# Mutations in a minibinder designed against 8-oxo-dGTP diphosphatase

The target is 8-oxo-dGTP diphosphatase from Thermoactinomycetaceae.

Target sequence: MKKPYKIAAKAIIFEGDRVLVLRKSKAERSAKDTHGWDFPGGGLEPSEPLMDALYREVKEETGLQIKVVGPAYIYDDIQDEKHLIIIKFACQNPVGEVKLSAEHDNFYWTELGELDQAPYPEWMKEEIRRAHRIYMQ

Starting binder sequence: MEDKEELEKLEKLLEEIIKVLKKAEEKYEKNKKDDKNNYKRIYVKMMYELLKILDKYRDEDEEIVEVIFEVFELLEKIFLK

The predicted pose of the binder on its target:
């Protein structure tokens, strides 16, 4: 039996030579047994345009306003109750100060020149590199 | 299982996707000699057009989301490796 699709939009936010990475809260990390590194973003509401959802989720989770540059990565994640499709966007020109929602308990502006040494999973580093390669050069 | 109305919606979706792919092919053929930057630009344009199609149709039938996602994956494999 086919699982229902859900769509999520995530933002890879650049400010100059830095990229924003979030850390999921301790409760979220414990429940999922995961490293907890994340990009801001979330699921689309019914009838909500995808770009509006991205702006809304980034504002809710980080307090930032951002400019979307373009889509950089898409993949799926088949879960027990749903087939999640995630579209990740390169973004720039963040305005405001980061103020996290309850889903995240820390944030880092990571220098791109130091990305290789960052504690992030390799797939996350590759997604950041792809977004930067396509849109920031 | 599906009624006539659902088949007509799917046909419209496929026509819109085919238009996007044909525009991409035409632009690619015109710009073969200036390949690297044109490749990225063509990819970006196609992805934005597919996003518009996704927004237009996703609330009408969740099966349409699957079709659009498969097109996204195909374009990524063709253009970005």
């Amino acid at each position: 039996m086919k699982k229902p699709y859900k769509i999520a939009a995530k933002a890879i936010i650049f400010e100059g030579d830095r990229v924003l990475v979030l850390r999921k809260s301790k409760a979220e990390r414990s429940a999922k047994d995961t490293h907890g590194w994340d990009f801001p973003g979330g699921g689309l509401e019914p009838s909500e345009p995808l770009m509006d959802a991205l702006y809304r989720e980034v504002k809710e989770e980080t307090g930032l306003q951002i400019k979307v540059v373009g889509p950089a990565y898409i993949y799926d994640d088949i879960q027990d109750e749903k087939h999640l499709i995630i579209i990740k966007f390169a973004c720039q020109n963040p305005v405001g100060e980061v103020k996290l929602s309850a889903e995240h308990d820390n944030f880092y502006w990571t220098e791109l020149g130091e990305l290789d040494q960052a504690p992030y999973p390799e797939w996350m580093k590759e997604e950041i590199r792809r977004a930067h390669r396509i849109y920031m050069q | 299982m599906e009624d006539k109305e659902e088949l007509e919606k799917l046909e419209k979706l496929l026509e819109e996707i085919i238009k996007v792919l044909k525009k991409a092919e035409e632009k690619y053929e015109k710009n073969k000699k200036d390949d690297k930057n044109n490749y990225k630009r063509i990819y970006v344009k196609m992805m934005y057009e597919l996003l518009k199609i996704l927004d237009k149709y996703r609330d009408e039938d969740e099966e349409i989301v699957e079709v659009i996602f498969e097109v996204f994956e195909l374009l990524e494999k063709i253009f970005l490796k």

All structures here are modeled, and every effect on binding is a prediction drawn from them.

## Helices 2 and 3 against the target's strands

The starting design is the first parent. Val44Leu with Phe69Tyr is predicted to be damaging, and the parent stays. In the parent, Val44 on helix 2 rests against target Tyr135, while Phe69 on helix 3 covers target Ile74, Tyr75, Asp76 and Ile85. Both mutations add bulk, but the variant has no reliable modeled placement, so neither can be singled out.

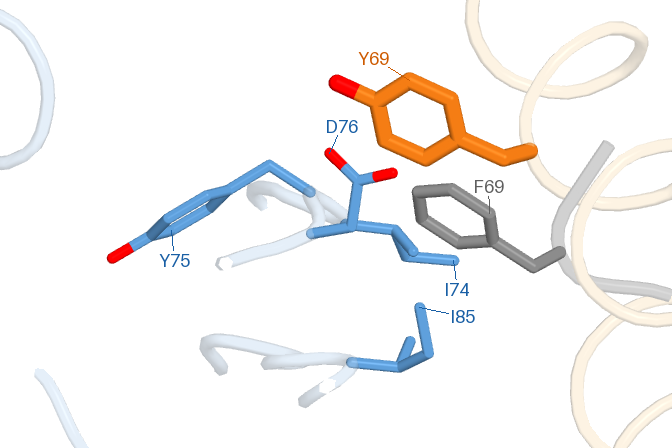
Phe69Tyr beside target Ile74, Tyr75, Asp76 and Ile85, with the old side chain gray, the new one orange and target residues blue. The close-ups each come from a single predicted structure, whose polar contacts are dashed; the text goes by what most predictions agree on, which may be fewer bonds.

Tyr43Asp with Phe69Arg is less likely to bind, by the model, and is dropped. Binder Tyr43, on helix 2, only grazes target Pro71, whereas Phe69 lies on a largely nonpolar patch. Replacing both rings with charges may cost packing, although no dependable complex emerges to show it.

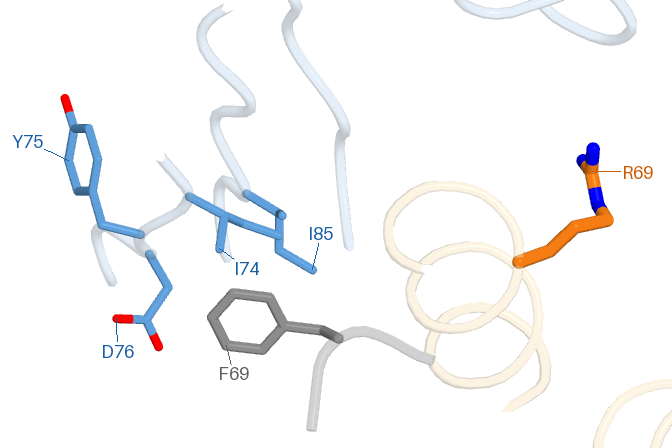
Phe69Arg near target Ile74, Tyr75, Asp76 and Ile85, with the variant laid onto the parent's pose.

Leu51Met and Asp55Pro, both on helix 2, are together predicted to be damaging and are not kept. The parent's Leu51 meets target Pro71 and Phe89, and its Asp55 lies against target Pro49 and Leu50, hydrogen bonding to the Leu50 backbone. Proline cannot make that side-chain bond and tends to distort helices, a plausible explanation given that the variant's placement is uncertain.

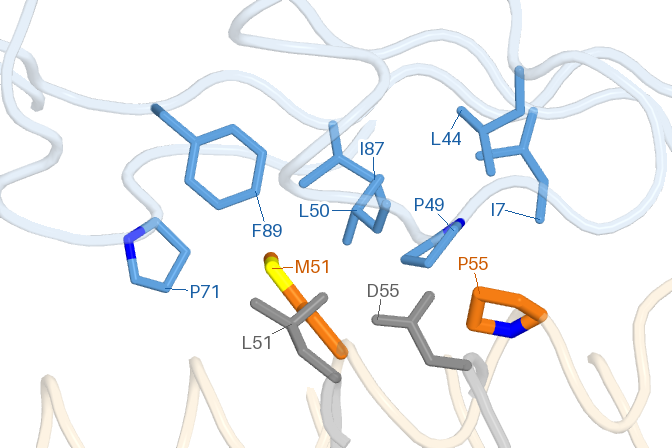
Leu51Met and Asp55Pro with target Pro49, Leu50, Pro71 and Phe89.

On helix 3, Glu76Ile with Leu80Phe is predicted to be tolerated, with no gain to displace the parent. Binder position 76 exchanges a salt bridge to target Arg130 for packing against that residue, Ala72 and Tyr73. Position 80 keeps its contact with target Ile134 and shifts from Arg130 to Arg133. The new packing may roughly offset the lost charge pair.

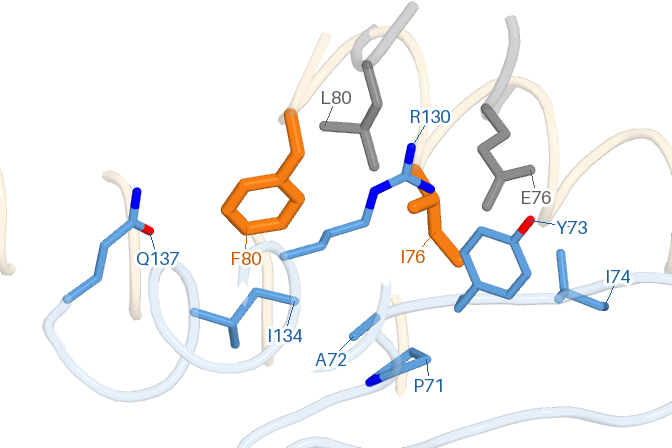
Glu76Ile and Leu80Phe with target Ala72, Tyr73, Arg130 and Ile134.

Tyr48Gln, on helix 2, is about as likely to bind as the parent, by the model, and is set aside. The tyrosine lies over target Gly70 and Pro71, while glutamine merely brushes target Val69. Binder Lys40 and Leu51 pick up contacts with target Gln137 and Leu50, respectively, perhaps compensating. A ring at position 48 appears dispensable.

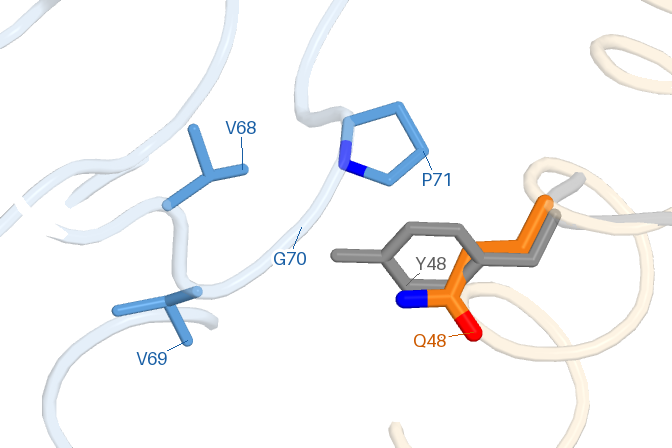
Tyr48Gln beside target Val68, Val69, Gly70 and Pro71.

The pair Asp59Asn and Phe69Tyr is predicted to be tolerated, and the parent is unchanged. In the binder loop between helices 2 and 3, Asn59 keeps the hydrogen bond to the backbone of target Ser47 but loses the one to its side chain. Binder Tyr69 preserves the phenylalanine's packing and adds hydrogen bonds to target Asp76. Tyrosine can therefore fit here, and seems insufficient to explain the first variant's loss.

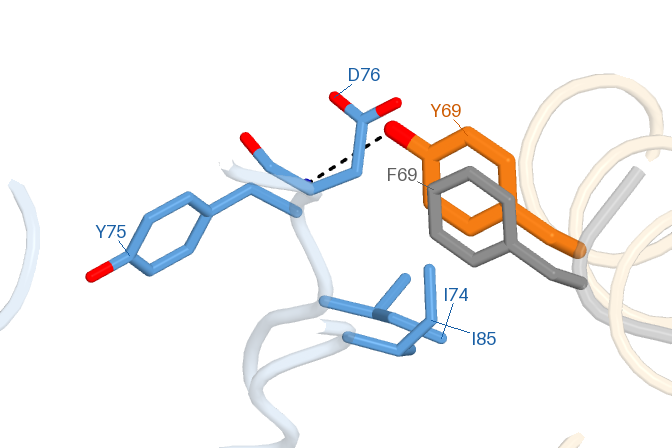
Phe69Tyr against target Ile74, Tyr75, Asp76 and Ile85.

Glu76Gln is predicted to be advantageous and becomes the parent. The binder gives up its salt bridge to target Arg130, and the glutamine instead packs against target Ile74 and hydrogen bonds to its backbone. An amide can donate a hydrogen bond where a carboxylate cannot, which may suit this strand better. Binder Tyr43 also gains a bond to the backbone of target Ala72.

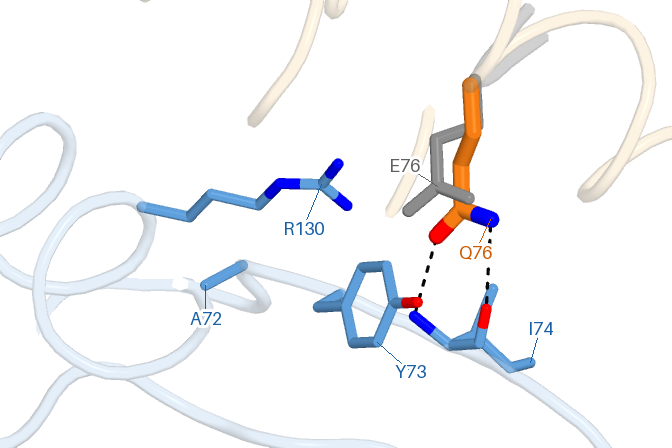
Glu76Gln with target Ala72, Tyr73, Ile74 and Arg130.

Phe69Asp is predicted to be severely damaging and is discarded. The model finds no convincing arrangement for the complex. Aspartate probably leaves target Ile74 and Ile85 uncovered while bringing a negative charge close to target Asp76. As the only mutation in this variant, it shows how much the prediction depends on binder position 69.

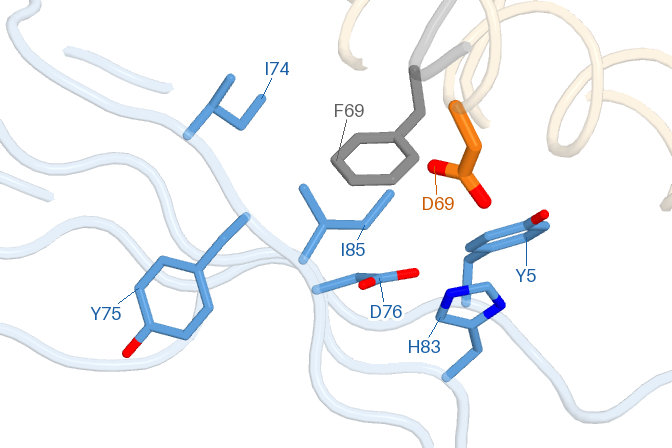
Phe69Asp near target Ile74, Tyr75, Asp76 and Ile85, with the variant laid onto the parent's pose.

## The helix 2 face and its helix 3 neighbors

Val44Leu with Phe72Met is more likely to bind, by the model, and both are carried forward. Binder position 44 moves from target Ile134 to Gly70, where the absence of a side chain may leave room for leucine. On helix 3, Met72 meets target Ile74 as the phenylalanine did. Binder Tyr48 and Gln76 gain hydrogen bonds to the target's Val69 backbone and Arg130, respectively. The mutations share the credit, and the contacts do not explain why Val44Leu fared differently beside Phe69Tyr.

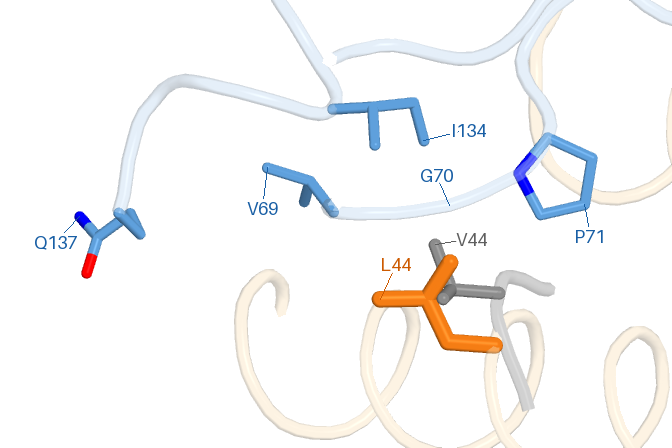
Val44Leu with target Val69, Gly70, Pro71 and Ile134.

Leu51Tyr with Leu80Met is predicted to be damaging, so the parent stands. Binder Tyr51 reaches beyond target Phe89 to Leu50, Met51 and Pro71, while Met80 keeps target Ile134 but loses Ala72 and Arg130. The tyrosine may crowd its site despite touching more of it, or the thinner packing at position 80 may be responsible.

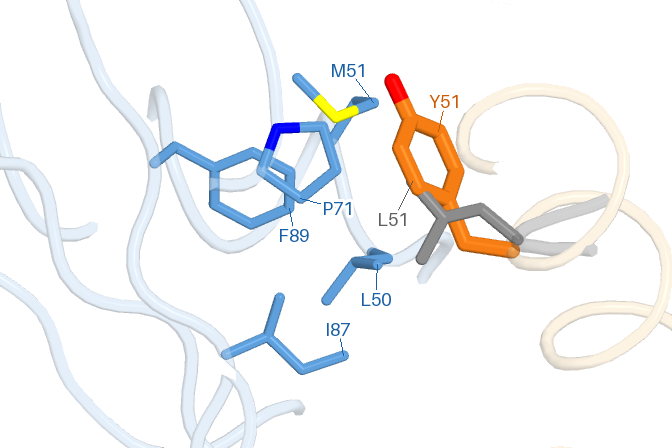
Leu51Tyr among target Leu50, Met51, Pro71 and Phe89.

Leu54Arg with Arg58Met, on helix 2, is far less likely to bind, by the model, and is abandoned. In the parent both residues touch target Ile7, and Arg58 also lies on target Leu44 and hydrogen bonds to the backbone of target Glu48. The variant cannot be placed reliably. It plausibly suffers from putting a charge against a nonpolar residue while removing the group that bonds to the target's loop.

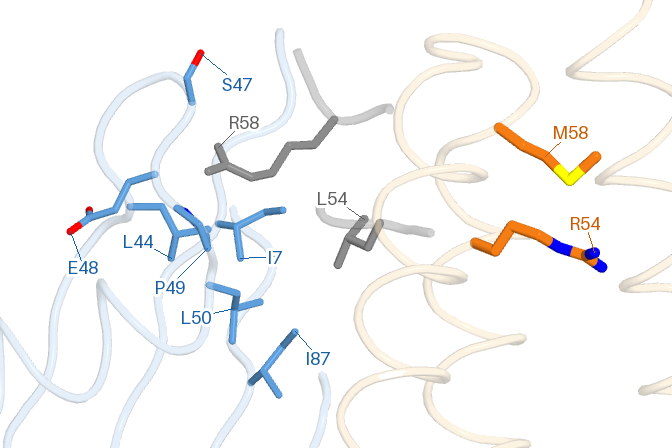
Leu54Arg and Arg58Met near target Ile7, Leu44 and Glu48, with the variant laid onto the parent's pose.

Combining Tyr48Phe with Leu80Phe is predicted to be advantageous and gives a new parent. Binder Phe48 loses the hydrogen bond to the backbone of target Val69 but spreads over Val69, Gly70 and Pro71. Binder Phe80 adds target Arg133 to the leucine's contacts with Ala72, Arg130 and Ile134, and binder Leu44 and Phe79 also reach Ile134. Broader nonpolar coverage may explain the gain, though neither mutation is isolated.

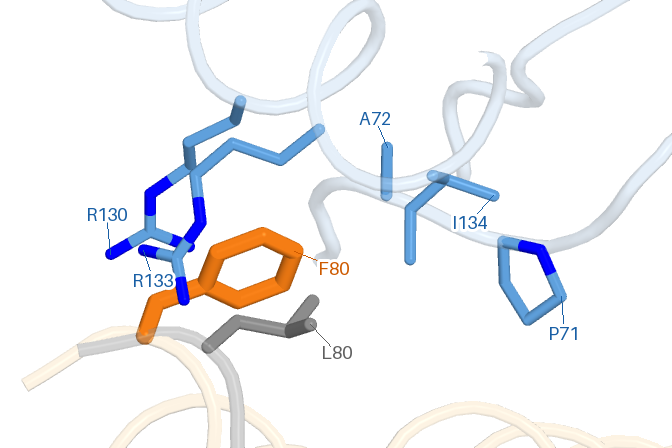
Leu80Phe with target Ala72, Arg130, Arg133 and Ile134.

Met47Gln with Glu73Ile is predicted to be tolerated but is not adopted. On helix 2, Gln47 touches target Pro71 as methionine does. On helix 3, Ile73 removes a negative charge near target Asp76 and packs against target Ile74. That apparent relief brings no net benefit, possibly because binder Gln76 loses its bond to target Arg130.

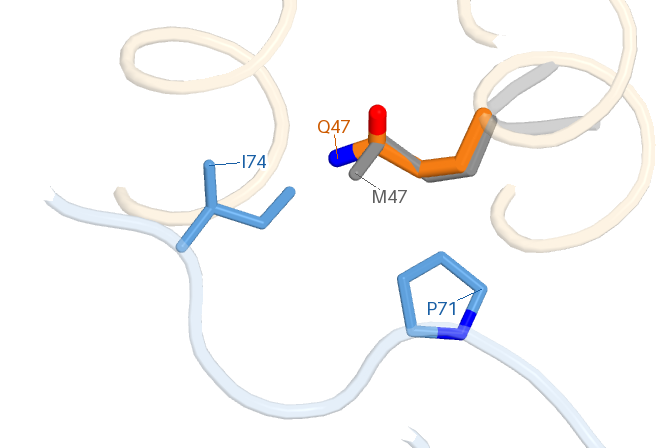
Met47Gln beside target Pro71 and Ile74.

## The rim and the flanking contacts

Lys36Glu with Glu62Asp is more likely to bind, by the model, and becomes the parent. On helix 2, Lys36 has no stable partner, whereas Glu36 forms a salt bridge with target Arg133, which binder Phe79 now also packs against. On helix 3, the shorter Asp62 retains contact with target Tyr5. The charge reversal is the more evident explanation, but it is not tested alone.

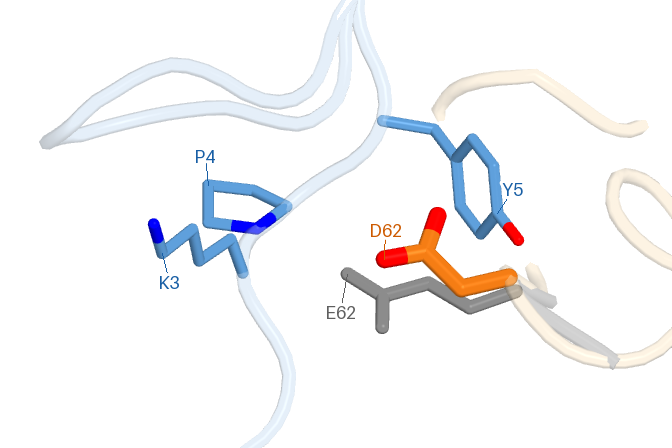
Glu62Asp beside target Lys3, Pro4 and Tyr5.

Met47Gln by itself is predicted to be neutral, and methionine stays. Either side chain rests on target Pro71, although binder Leu51 loses its contact with that proline in the variant. A polar residue of similar length seems to serve equally well.

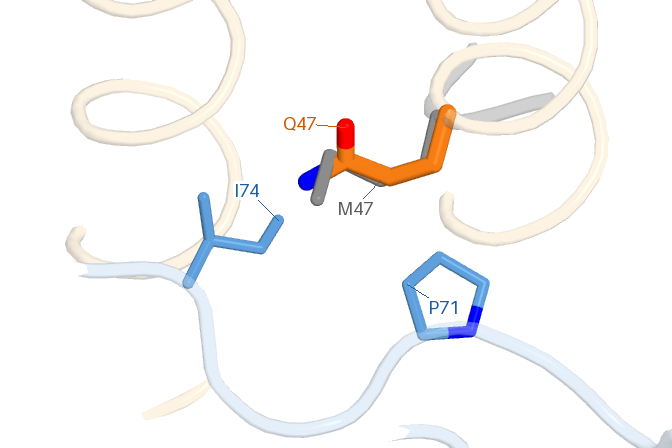
Met47Gln alone, next to target Pro71 and Ile74.

The model finds Met1Gly with Asp55Asn about as likely to bind as the parent, which is retained. The binder's first residue has no lasting target contact in either form. Binder Asn55 packs less against target Pro49 and Leu50 but preserves the hydrogen bond to the Leu50 backbone, suggesting that this bond matters more than the charge.

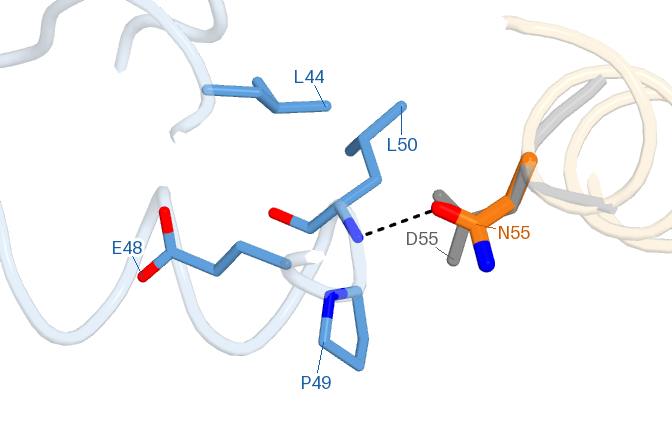
Asp55Asn with target Leu44, Glu48, Pro49 and Leu50.

Glu36Asp with Phe80Asp is predicted to be damaging and is rejected. The shorter binder Asp36 no longer reaches target Arg133. Binder Asp80 forms salt bridges with target Arg130 and Arg133 but gives up the ring's packing, including that on target Ala72 and Ile134. The new charge pairs apparently fail to repay these combined losses.

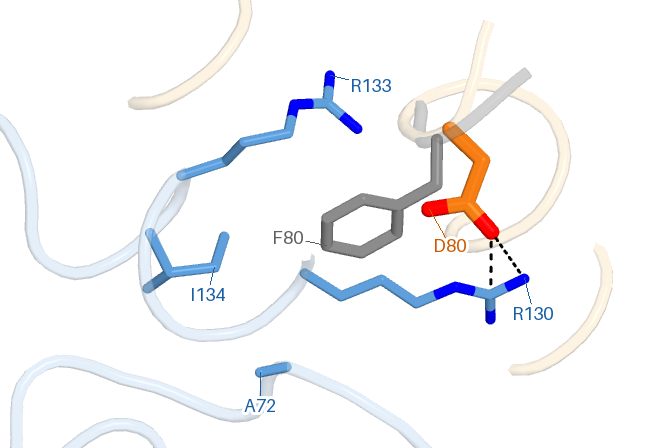
Phe80Asp with target Ala72, Arg130, Arg133 and Ile134.

Met47Gln with Phe80Tyr is predicted to be tolerated, leaving the parent in place. Binder Gln47 again touches target Pro71. Binder Tyr80 packs against target Ala72, Arg130 and Arg133 and hydrogen bonds to the backbones of the first two. Those bonds may balance its lost contact with target Ile134 and the lost bond from binder Gln76 to target Arg130.

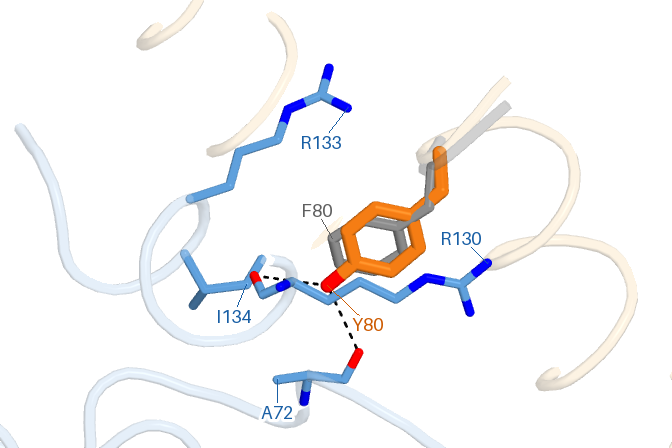
Phe80Tyr with target Ala72, Arg130, Arg133 and Ile134.

Asp55Tyr with Phe69Asn is predicted to be severely damaging and is not carried forward. The binder adopts a different pose, in which Tyr55 leaves target Pro49 and Leu50 for Val68, Gly70 and Pro71, and Asn69 has no steady partner. Losing a backbone hydrogen bond and an aromatic anchor together probably undermines the original arrangement.

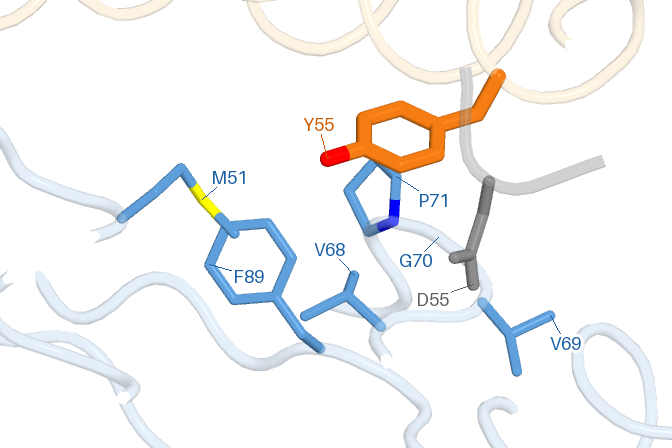
Asp55Tyr near target Val68, Gly70 and Pro71, with the parent laid onto the new pose.

## The overall interface

The best design carries Lys36Glu, Val44Leu, Tyr48Phe, Glu62Asp, Phe72Met, Glu76Gln and Leu80Phe. By the model, it is far more likely to bind than the starting design, and its interface is predicted with confidence.

Final binder sequence: MEDKEELEKLEKLLEEIIKVLKKAEEKYEKNKKDDENNYKRIYLKMMFELLKILDKYRDEDDEIVEVIFEVMELLQKIFFK

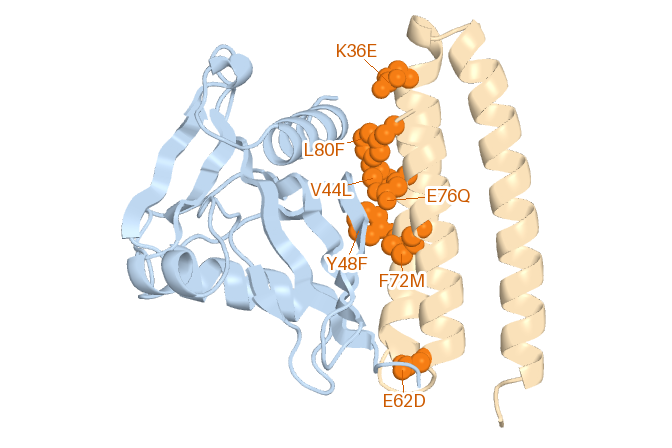
The final complex, with the target pale blue, the binder pale orange and side chains that differ from the start as orange spheres.

The predictions favor nonpolar coverage of the target's strands. Binder position 69 calls for an aromatic ring, phenylalanine or tyrosine, over target Ile74 and Ile85. Leu44, Phe48, Leu51, Leu54 and Met72 extend the binder's nonpolar face, although glutamine is tolerated at 47 and, in the starting design, at 48. A ring at binder position 80 suits the surface formed by target Ala72, Arg130, Arg133 and Ile134.

Around this core, the favored polar groups mostly bond to the target's backbone. On the binder, these are glutamine at 76, aspartate or asparagine at 55, and arginine at 58. Glutamate at binder position 36 is long enough to pair with target Arg133.

The clearest thing to avoid is a small polar or charged residue at binder position 69. On the weaker evidence of paired mutations, the predictions also disfavor arginine at 69 or 54, methionine at 58, proline or tyrosine at 55, methionine or tyrosine at 51, and trading the ring at 80 for salt bridges.